The target was a Rab-GAP TBC domain-containing protein from Eumetazoa.

Target sequence: MIRNIEADSFWCMSKLLDGIQDNYTFAQPGIQNKVKALEELVSRIDEDIHGHFKKYEVEYLQFAFRWMNNLLMRELPLRCTIRLWDTYQVEPTEGFSHFHLYVCAAFLIEWRKEILSMVDFQGLLMLLQNLPTIHWGNEEVGLLLAEAYRLKYMFADAPNHYKR

Starting minibinder sequence: MFTEEDKREAYYIYKKYFRKKAKIEGLGDISEEEIERLAAFFANYAYKNGNKDWKIFFPDFEQ

Backbone model:
């Protein structure tokens, strides 16, 4: 019974995935590497947030693995997730994974005041795992994306000068 | 290793997740086609990352 359903759906899924496969033609780093990249980026963008995490011994992996692994779909209302996904489909050269790094940094900075107000490990980690987005809509996700673009413009390295 | 069978399983779980979320949030205007495209996108992303732990972060696997 399950085998027959899976065979038909596998064929349909394979067809759907062929349509988006070109956006994934390069090897992607593991999720842990993406979380490390987020940590490095935040340390440059907002040293107060980064220093606060160090002070209270919160590791980026403890909250951001899910952000990277599921592209914030567990953190945002579905309408916001769709808006994010629509934006990601138009990234032409480096794919959306690089841009998502800046989206996550902007997401942290959105909650800067709340983050800095938490002065113990448990409170800080609980906040980071339960950021209050239930009422977010198009305006909030639009501002998030705008900030992510601004951060990318300001902080993206010049790889031609440093990585060749 | 994340296999083609794992990708198929991910697709069904993501589709179930997005259908449930759409109902809970009262989003009656999101079509089944949109849900299927979202699910395929996320399943392919999990496949390309080779991440066998993708299930850990769904409600069905957190219990």
């Amino acid at each position: 019974m399950i085998r027959n359903i899976e065979a038909d759906s596998f064929w349909c899924m394979s067809k759907l995935l062929d349509g988006i496969q070109d956006n994934y033609t390069f090897a992607q780093p593991g999720i842990q590497n993406k979380v490390k990249a987020l940590e490095e980026l935040v340390s440059r963008i907002d040293e107060d947030i980064h220093g606060h995490f160090k002070k209270y011994e919160v590791e980026y992996l403890q909250f951001a693995f899910r952000w990277m692994n599921n592209l914030l779909m567990r953190e945002l209302p579905l309408r916001c997730t769709i808006r994010l996904w629509d934006t990601y489909q138009v990234e032409p050269t480096e794919g959306f994974s690089h841009f998502h790094l800046y989206v996550c940094a902007a997401f942290l900075i959105e909650w800067r005041k709340e983050i800095l107000s938490m002065v113990d490990f448990q409170g800080l980690l609980m906040l980071l795992q339960n950021l209050p987005t239930i009422h977010w809509g198009n305006e909030e996700v639009g501002l998030l994306l705008a900030e992510a673009y601004r951060l990318k413009y300001m902080f993206a390295d010049a790889p031609n000068h440093y990585k060749r | 290793m994340f296999t083609e069978e794992d990708k198929r399983e991910a697709y069904y779980i993501y589709k179930k997740y997005f259908r449930k979320k759409a109902k809970i949030e009262g989003l009656g205007d999101i079509s089944e086609e949109e849900i299927e495209r979202l699910a395929a996108f996320f399943a392919n992303y999990a496949y390309k990352n080779g991440n066998k732990d993708w299930k850990i972060f769904f409600p069905d696997f957190e219990q």

All the structures and binding effects described here were computed, and none was measured.

The first variant changed the binder's glutamate 36 to leucine, alanine 40 to glycine and tyrosine 45 to isoleucine, and predicted affinity fell. Tyr45, on helix 2, had hydrogen-bonded to the backbone of target Met68 and rested against Leu71 and Phe96 there, while the other two positions made little or no contact. Isoleucine cannot form that bond, and glycine tends to loosen a helix. Either could have mattered, but the variant could not be placed reliably on the target. The starting design remained the baseline.

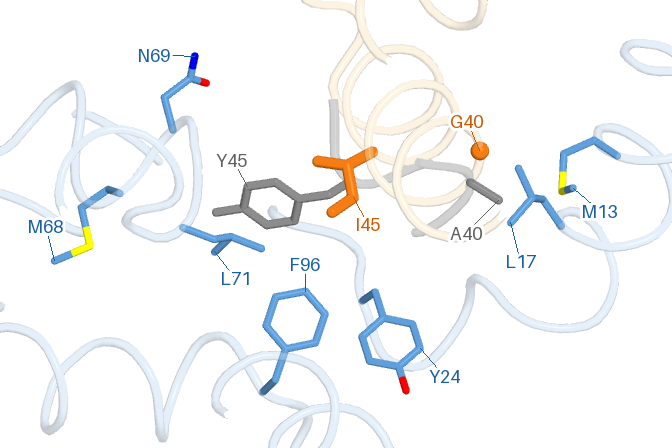
Tyrosine 45 to isoleucine and alanine 40 to glycine near target Met68, Leu71 and Phe96, with old side chains gray, new ones orange and target residues blue. Here and below, any dashes link polar atoms that lie close in one sampled model; only those that persist from model to model count as bonds in the text.

Tyrosine 14 to phenylalanine, aspartate 29 to leucine and tyrosine 45 to leucine were together predicted to weaken binding. Binder Tyr14 had lain against target Met73, and Asp29, in the loop between the helices, had formed a salt bridge with target Arg79. The mutations removed that charge and again the hydroxyl at 45. No dependable pose emerged to show which loss counted, and the variant was dropped.

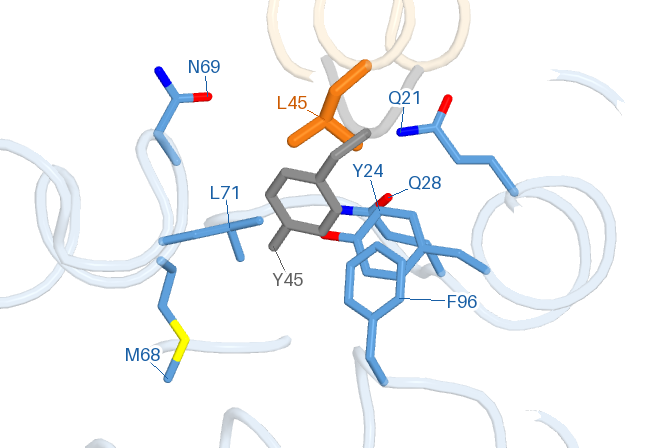
Tyrosine 45 to leucine, with target Met68, Asn69, Leu71 and Phe96.

With arginine 8 to phenylalanine and phenylalanine 41 to tyrosine, predicted affinity fell. Position 8, on helix 1, touched target Phe10 before and after. On helix 2, Phe41 had sat among the target's Ile20, Leu71, Trp85 and Phe96, whereas tyrosine kept only Leu71 and Trp85, and the binder shifted. A hydroxyl may have been unwelcome in such nonpolar surroundings, though it was not tested alone. Neither mutation was kept.

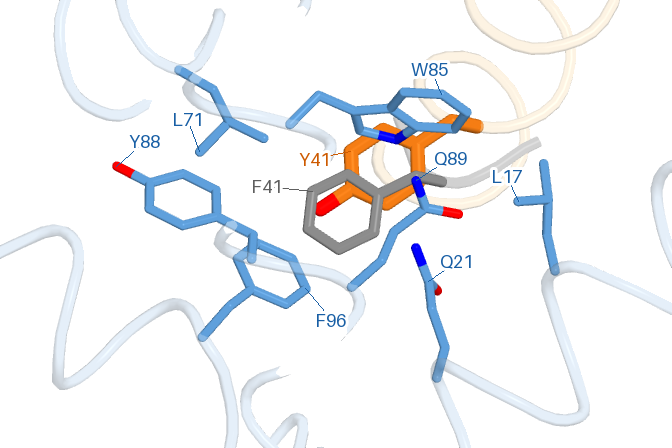
Phenylalanine 41 to tyrosine, with target Leu71, Trp85, Tyr88 and Phe96.

Isoleucine 56 to glutamate and aspartate 60 to glutamate, both in the C-terminal loop, raised predicted affinity. Neither original residue had a stable contact, and Glu56 made none either, but Glu60 formed a salt bridge with target Arg74. The extra methylene plausibly brought the carboxylate within reach, although position 56 may also have contributed. This variant became the baseline.

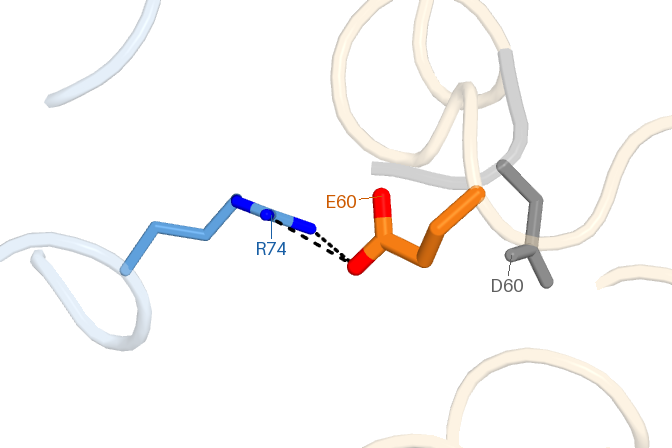
Aspartate 60 to glutamate beside target Arg74, with the old binder superimposed on the new pose.

Changing lysine 21 to leucine and tyrosine 47 to alanine was predicted to weaken binding. From helix 1, Lys21 had donated hydrogen bonds to the backbone of target Met73 and Leu76 while lying along Pro77 and Leu78. Leucine retained only Leu78, the binder moved, and its Asp29 lost the salt bridge to target Arg79. A nonpolar residue may have suited those backbone carbonyls poorly. Position 47 had no lasting contact in either form but could not be ruled out. The baseline stood.

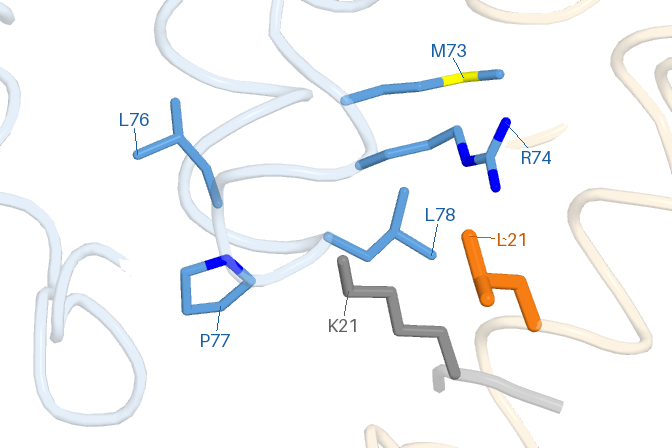
Lysine 21 to leucine, with target Met73, Leu76, Pro77 and Leu78.

Phenylalanine 18 to tyrosine with glutamate 25 to arginine brought a steep fall in predicted affinity. On helix 1, Phe18 had nestled against target Met73 and Leu78, and Glu25 had touched Pro77 and Leu78 and hydrogen-bonded to the latter's backbone. The variant had no trustworthy pose. A hydroxyl in a hydrophobic patch and a positive charge near target Arg79 were both possible causes, and both mutations were discarded.

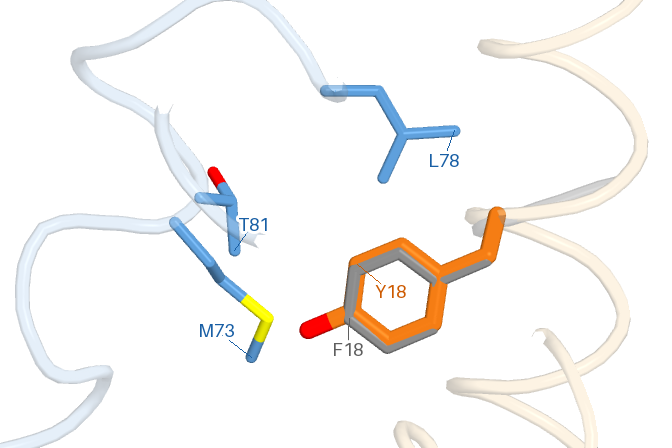
Phenylalanine 18 to tyrosine near target Met73, Leu78 and Thr81, with the variant superimposed on the earlier design's pose.

Next came lysine 7 to phenylalanine, aspartate 53 to serine and phenylalanine 57 to aspartate, and predicted affinity rose. Lys7 had no stable partner in the baseline, whereas Phe7 met the target's aromatic Phe10 and Trp11. In the C-terminal loop, Ser53 hydrogen-bonded to target Asn69. Asp57 gave up the old ring's packing against target Phe65, Arg66 and Asn69 for a hydrogen bond to Asn70 and a salt bridge to Arg74, which binder Glu60 released. The binder also shifted, pairing its Arg8 with target Asp8. Each mutation looked well matched to its surroundings, so none could take sole credit, and all three entered the baseline.

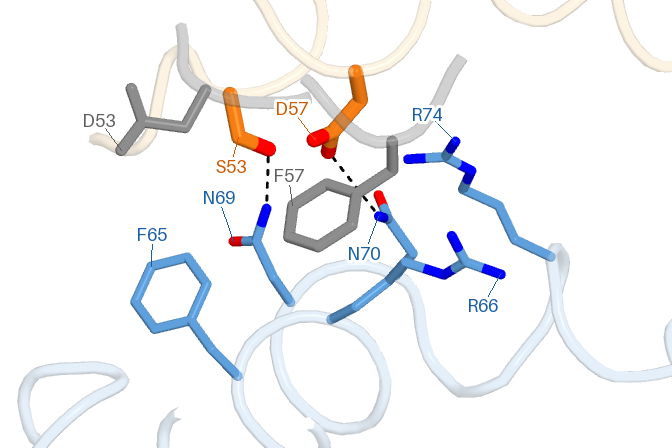
Phenylalanine 57 to aspartate and aspartate 53 to serine, with target Phe65, Arg66, Asn69, Asn70 and Arg74.

Arginine 8 to histidine left predicted affinity essentially unchanged. The salt bridge to target Asp8 became a hydrogen bond, and the ring touched target Ala7, while some contacts elsewhere, including those with target Glu6, disappeared. A full positive charge was apparently unnecessary here. The baseline kept arginine.

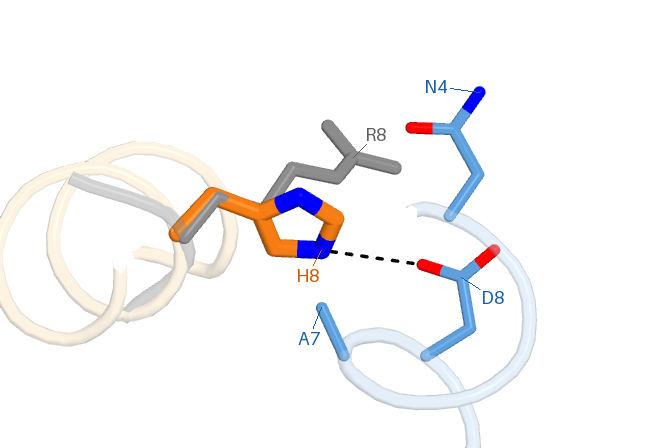
Arginine 8 to histidine, with target Asn4, Ala7 and Asp8.

Phenylalanine 42 to glutamine, on helix 2, was predicted to strengthen binding greatly. The ring had pressed against target Leu71, Met73 and Thr81. Glutamine kept Met73, reached Trp85 and hydrogen-bonded to the backbone of target Asn69. Around it, binder Phe18 gained target Trp85, Glu34 replaced Ile30 against target Ile82, and Arg37 left Trp85 for a salt bridge with target Asp86. This suggested that a slimmer side chain let both helices settle more favorably. The mutation was carried into the baseline.

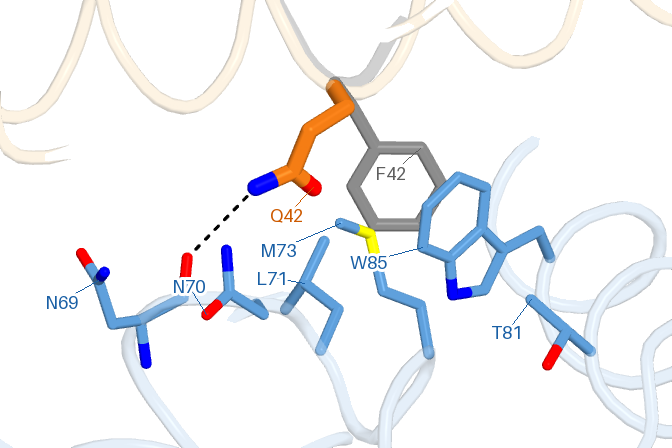
Phenylalanine 42 to glutamine, with target Asn69, Leu71, Met73, Thr81 and Trp85.

Predicted affinity held steady with glutamate 25 to glutamine. The amide preserved the hydrogen bond to the backbone of target Leu78 and the contact with Pro77, though it no longer packed against Leu78. The negative charge therefore seemed dispensable, but the baseline retained it.

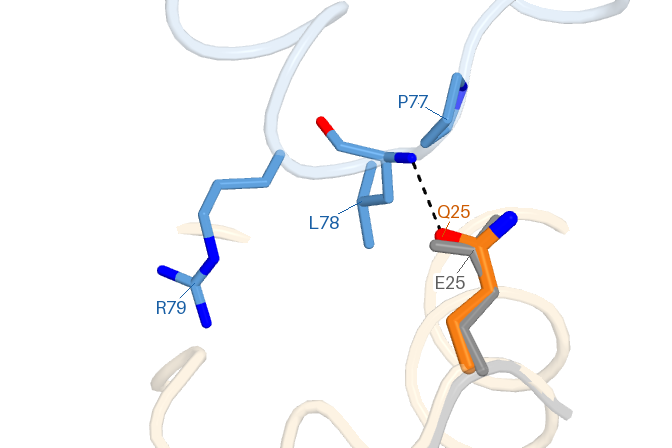
Glutamate 25 to glutamine, with target Pro77, Leu78 and Arg79.

Glutamate 32 to leucine made no appreciable difference to predicted affinity. Neither side chain engaged the target from this spot on helix 2, and a new hydrogen bond from binder Tyr12 to the backbone of target Asn4 brought no evident benefit. It was not adopted.

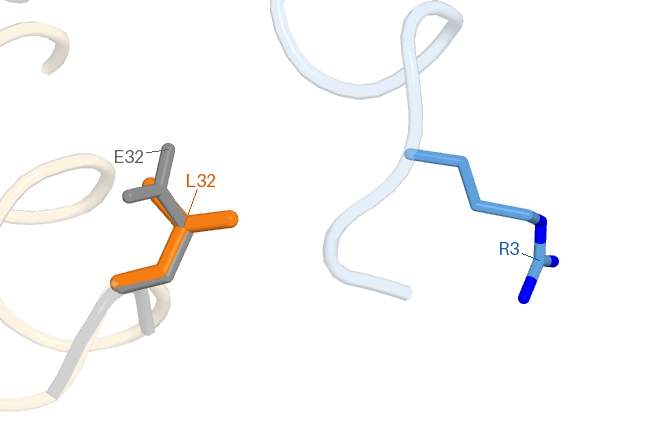
Glutamate 32 to leucine, with target Arg3.

Tyrosine 12 to glutamate with lysine 21 to glutamine also left predicted affinity about level. Position 12 had no consistent contact either way. Gln21 lost the lysine's backbone hydrogen bonds and only grazed target Leu78, while binder Tyr47 gained a hydrogen bond to target Lys15. The lysine's bonds were thus not essential in this baseline, and their loss alone might not explain the earlier leucine variant. Both mutations were set aside.

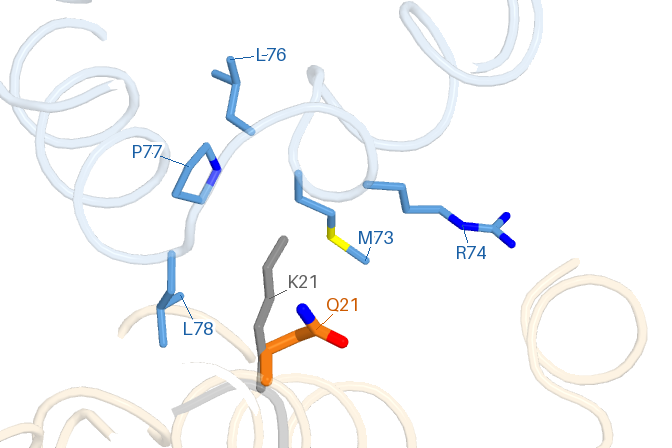
Lysine 21 to glutamine, with target Met73, Leu76, Pro77 and Leu78.

Glutamine 42 to valine was predicted to bind about as well as the baseline. Valine still touched target Met73 and Trp85 but could not hydrogen-bond to Asn69. Glutamine's advantage over phenylalanine therefore probably came from its smaller bulk more than from that bond. Gln42 stayed.

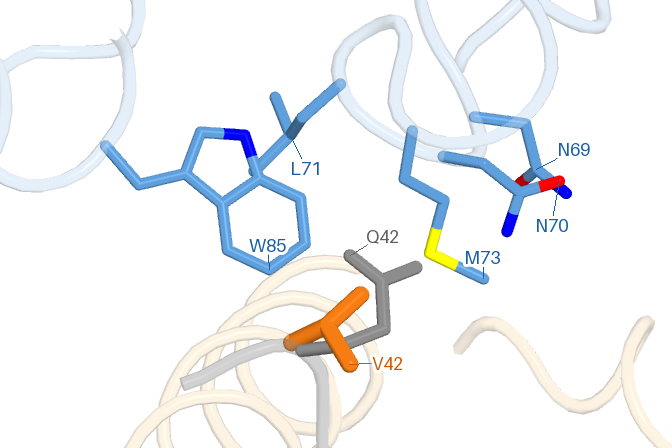
Glutamine 42 to valine, with target Asn69, Met73 and Trp85.

When phenylalanine 18 to valine, tyrosine 45 to threonine and asparagine 49 to glycine were combined, predicted affinity fell sharply. Val18 held target Leu78 but lost Met73 and Trp85. Thr45 kept target Leu71 but lost Asn69, Phe96 and the Met68 backbone bond, and Gly49 gave up target Ile31. Binder Tyr17 and Phe58 also lost interactions with target Met73. The smaller side chains probably left the interface underfilled, despite a few new contacts elsewhere, and none was kept.

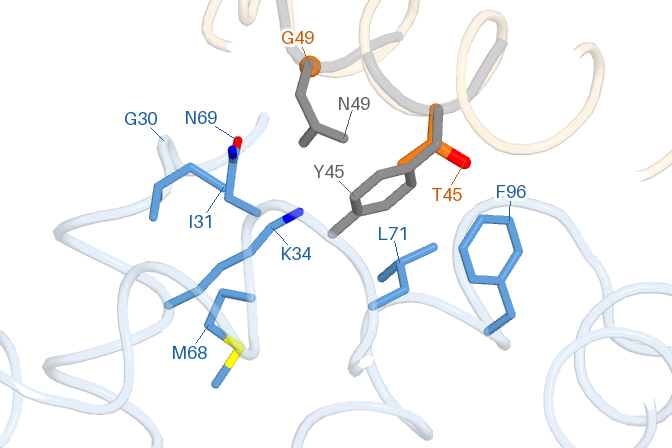
Tyrosine 45 to threonine and asparagine 49 to glycine, with target Ile31, Met68, Asn69, Leu71 and Phe96.

Glutamate 4 to lysine, phenylalanine 18 to leucine and glutamine 42 to phenylalanine were predicted to weaken binding severely. Lys4, early in helix 1, turned a like-charge approach to target Asp8 into a salt bridge. However, Leu18 lost target Met73 and Leu78, keeping only Trp85, and Phe42 lost the Asn69 bond as it lay against target Asn70, Leu71, Met73 and Trp85. Restored bulk at 42 and poorer packing at 18 likely outweighed any help from the charge. The baseline was unchanged.

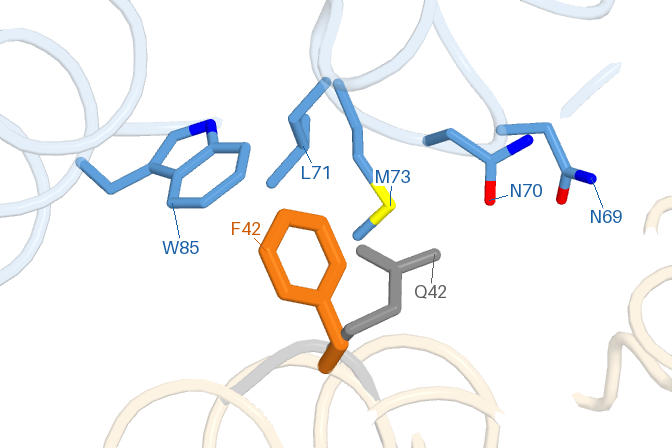
Glutamine 42 to phenylalanine, with target Asn70, Leu71, Met73 and Trp85.

A variant with phenylalanine 2 to tyrosine, arginine 37 to valine and glutamine 42 to phenylalanine showed a large drop in predicted affinity. Position 2 lost a marginal contact with target Trp11. Val37 touched target Trp85 but gave up the arginine's salt bridge to Asp86 and hydrogen bond to Gln89. Phe42 returned to target Leu71, Met73 and Thr81, the pose shifted, and binder Phe18 and Glu34 lost target Trp85 and Ile82, respectively. This largely undid the rearrangement seen with Gln42, so the cost of losing Arg37 could not be judged separately. The variant was rejected.

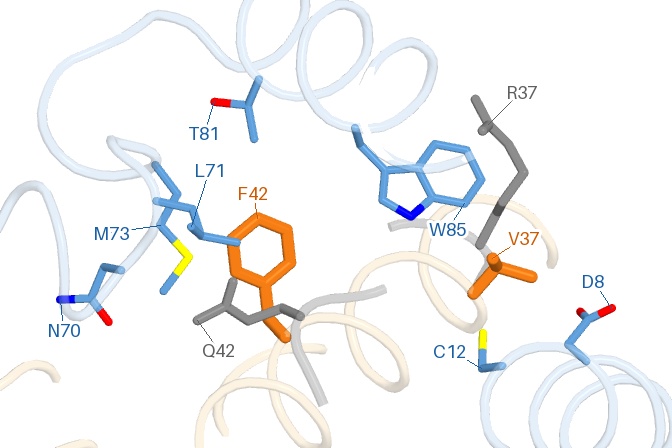
Glutamine 42 to phenylalanine and arginine 37 to valine, with target Leu71, Met73, Thr81 and Trp85.

Glutamate 4 to leucine scarcely moved predicted affinity. It removed the like-charge approach to target Asp8 but also the contact with target Trp11. The two effects may have cancelled, or both may have been minor, and Glu4 remained.

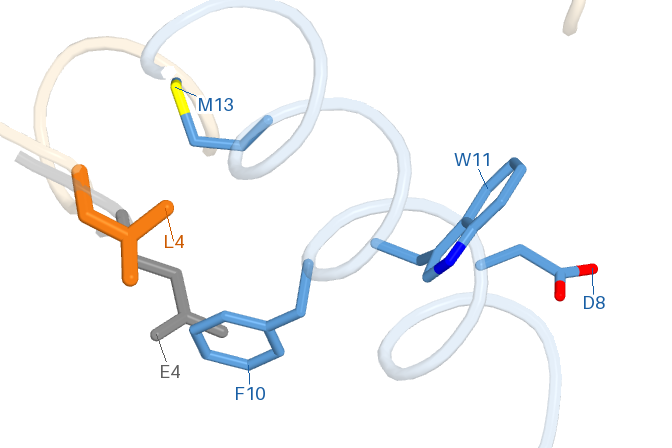
Glutamate 4 to leucine, with target Asp8, Phe10 and Trp11.

The best design was the baseline established by phenylalanine 42 to glutamine, which also carried Phe7, Ser53, Glu56, Asp57 and Glu60. It had a confidently modelled interface and was predicted to bind far more strongly than the starting design.

Final sequence: MFTEEDFREAYYIYKKYFRKKAKIEGLGDISEEEIERLAAFQANYAYKNGNKSWKEDFPEFEQ

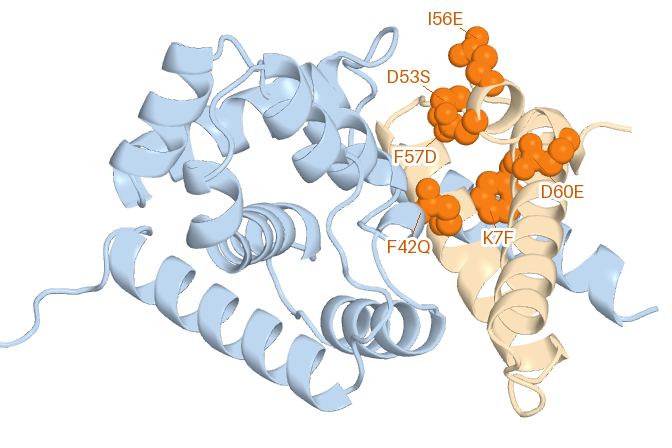
The whole final complex, with the target pale blue, the binder pale orange and the side chains that differ from the start as orange spheres.

For this target, the predictions favored an aromatic core with a modest side chain at binder position 42. Phe18 covered target Met73, Leu78 and Trp85, Phe41 lay among target Leu71, Trp85, Tyr88 and Phe96, and Tyr45 combined packing with a hydrogen bond to the target's Met68 backbone. Every variant that altered one of these three lost predicted affinity, although each carried other mutations too. The clearest evidence was at 42, where glutamine and valine served similarly and phenylalanine was much less favorable.

Around that core, the favored design placed an aromatic residue at 7 against target Phe10 and Trp11, Arg37 opposite target Asp86, and Asp29 opposite target Arg79. Small polar or acidic residues suited the C-terminal loop, where Ser53 and Asp57 ended up hydrogen-bonded to target Asn69, though the salt bridges to target Arg74 did not persist. Binder positions 21 and 25 accepted glutamine, and positions 4, 8, 12 and 32 also tolerated change. The predictions argued against a bulky ring at 42 and, less firmly, against adding hydroxyls at 18 or 41 or shrinking the rings at 18 and 45.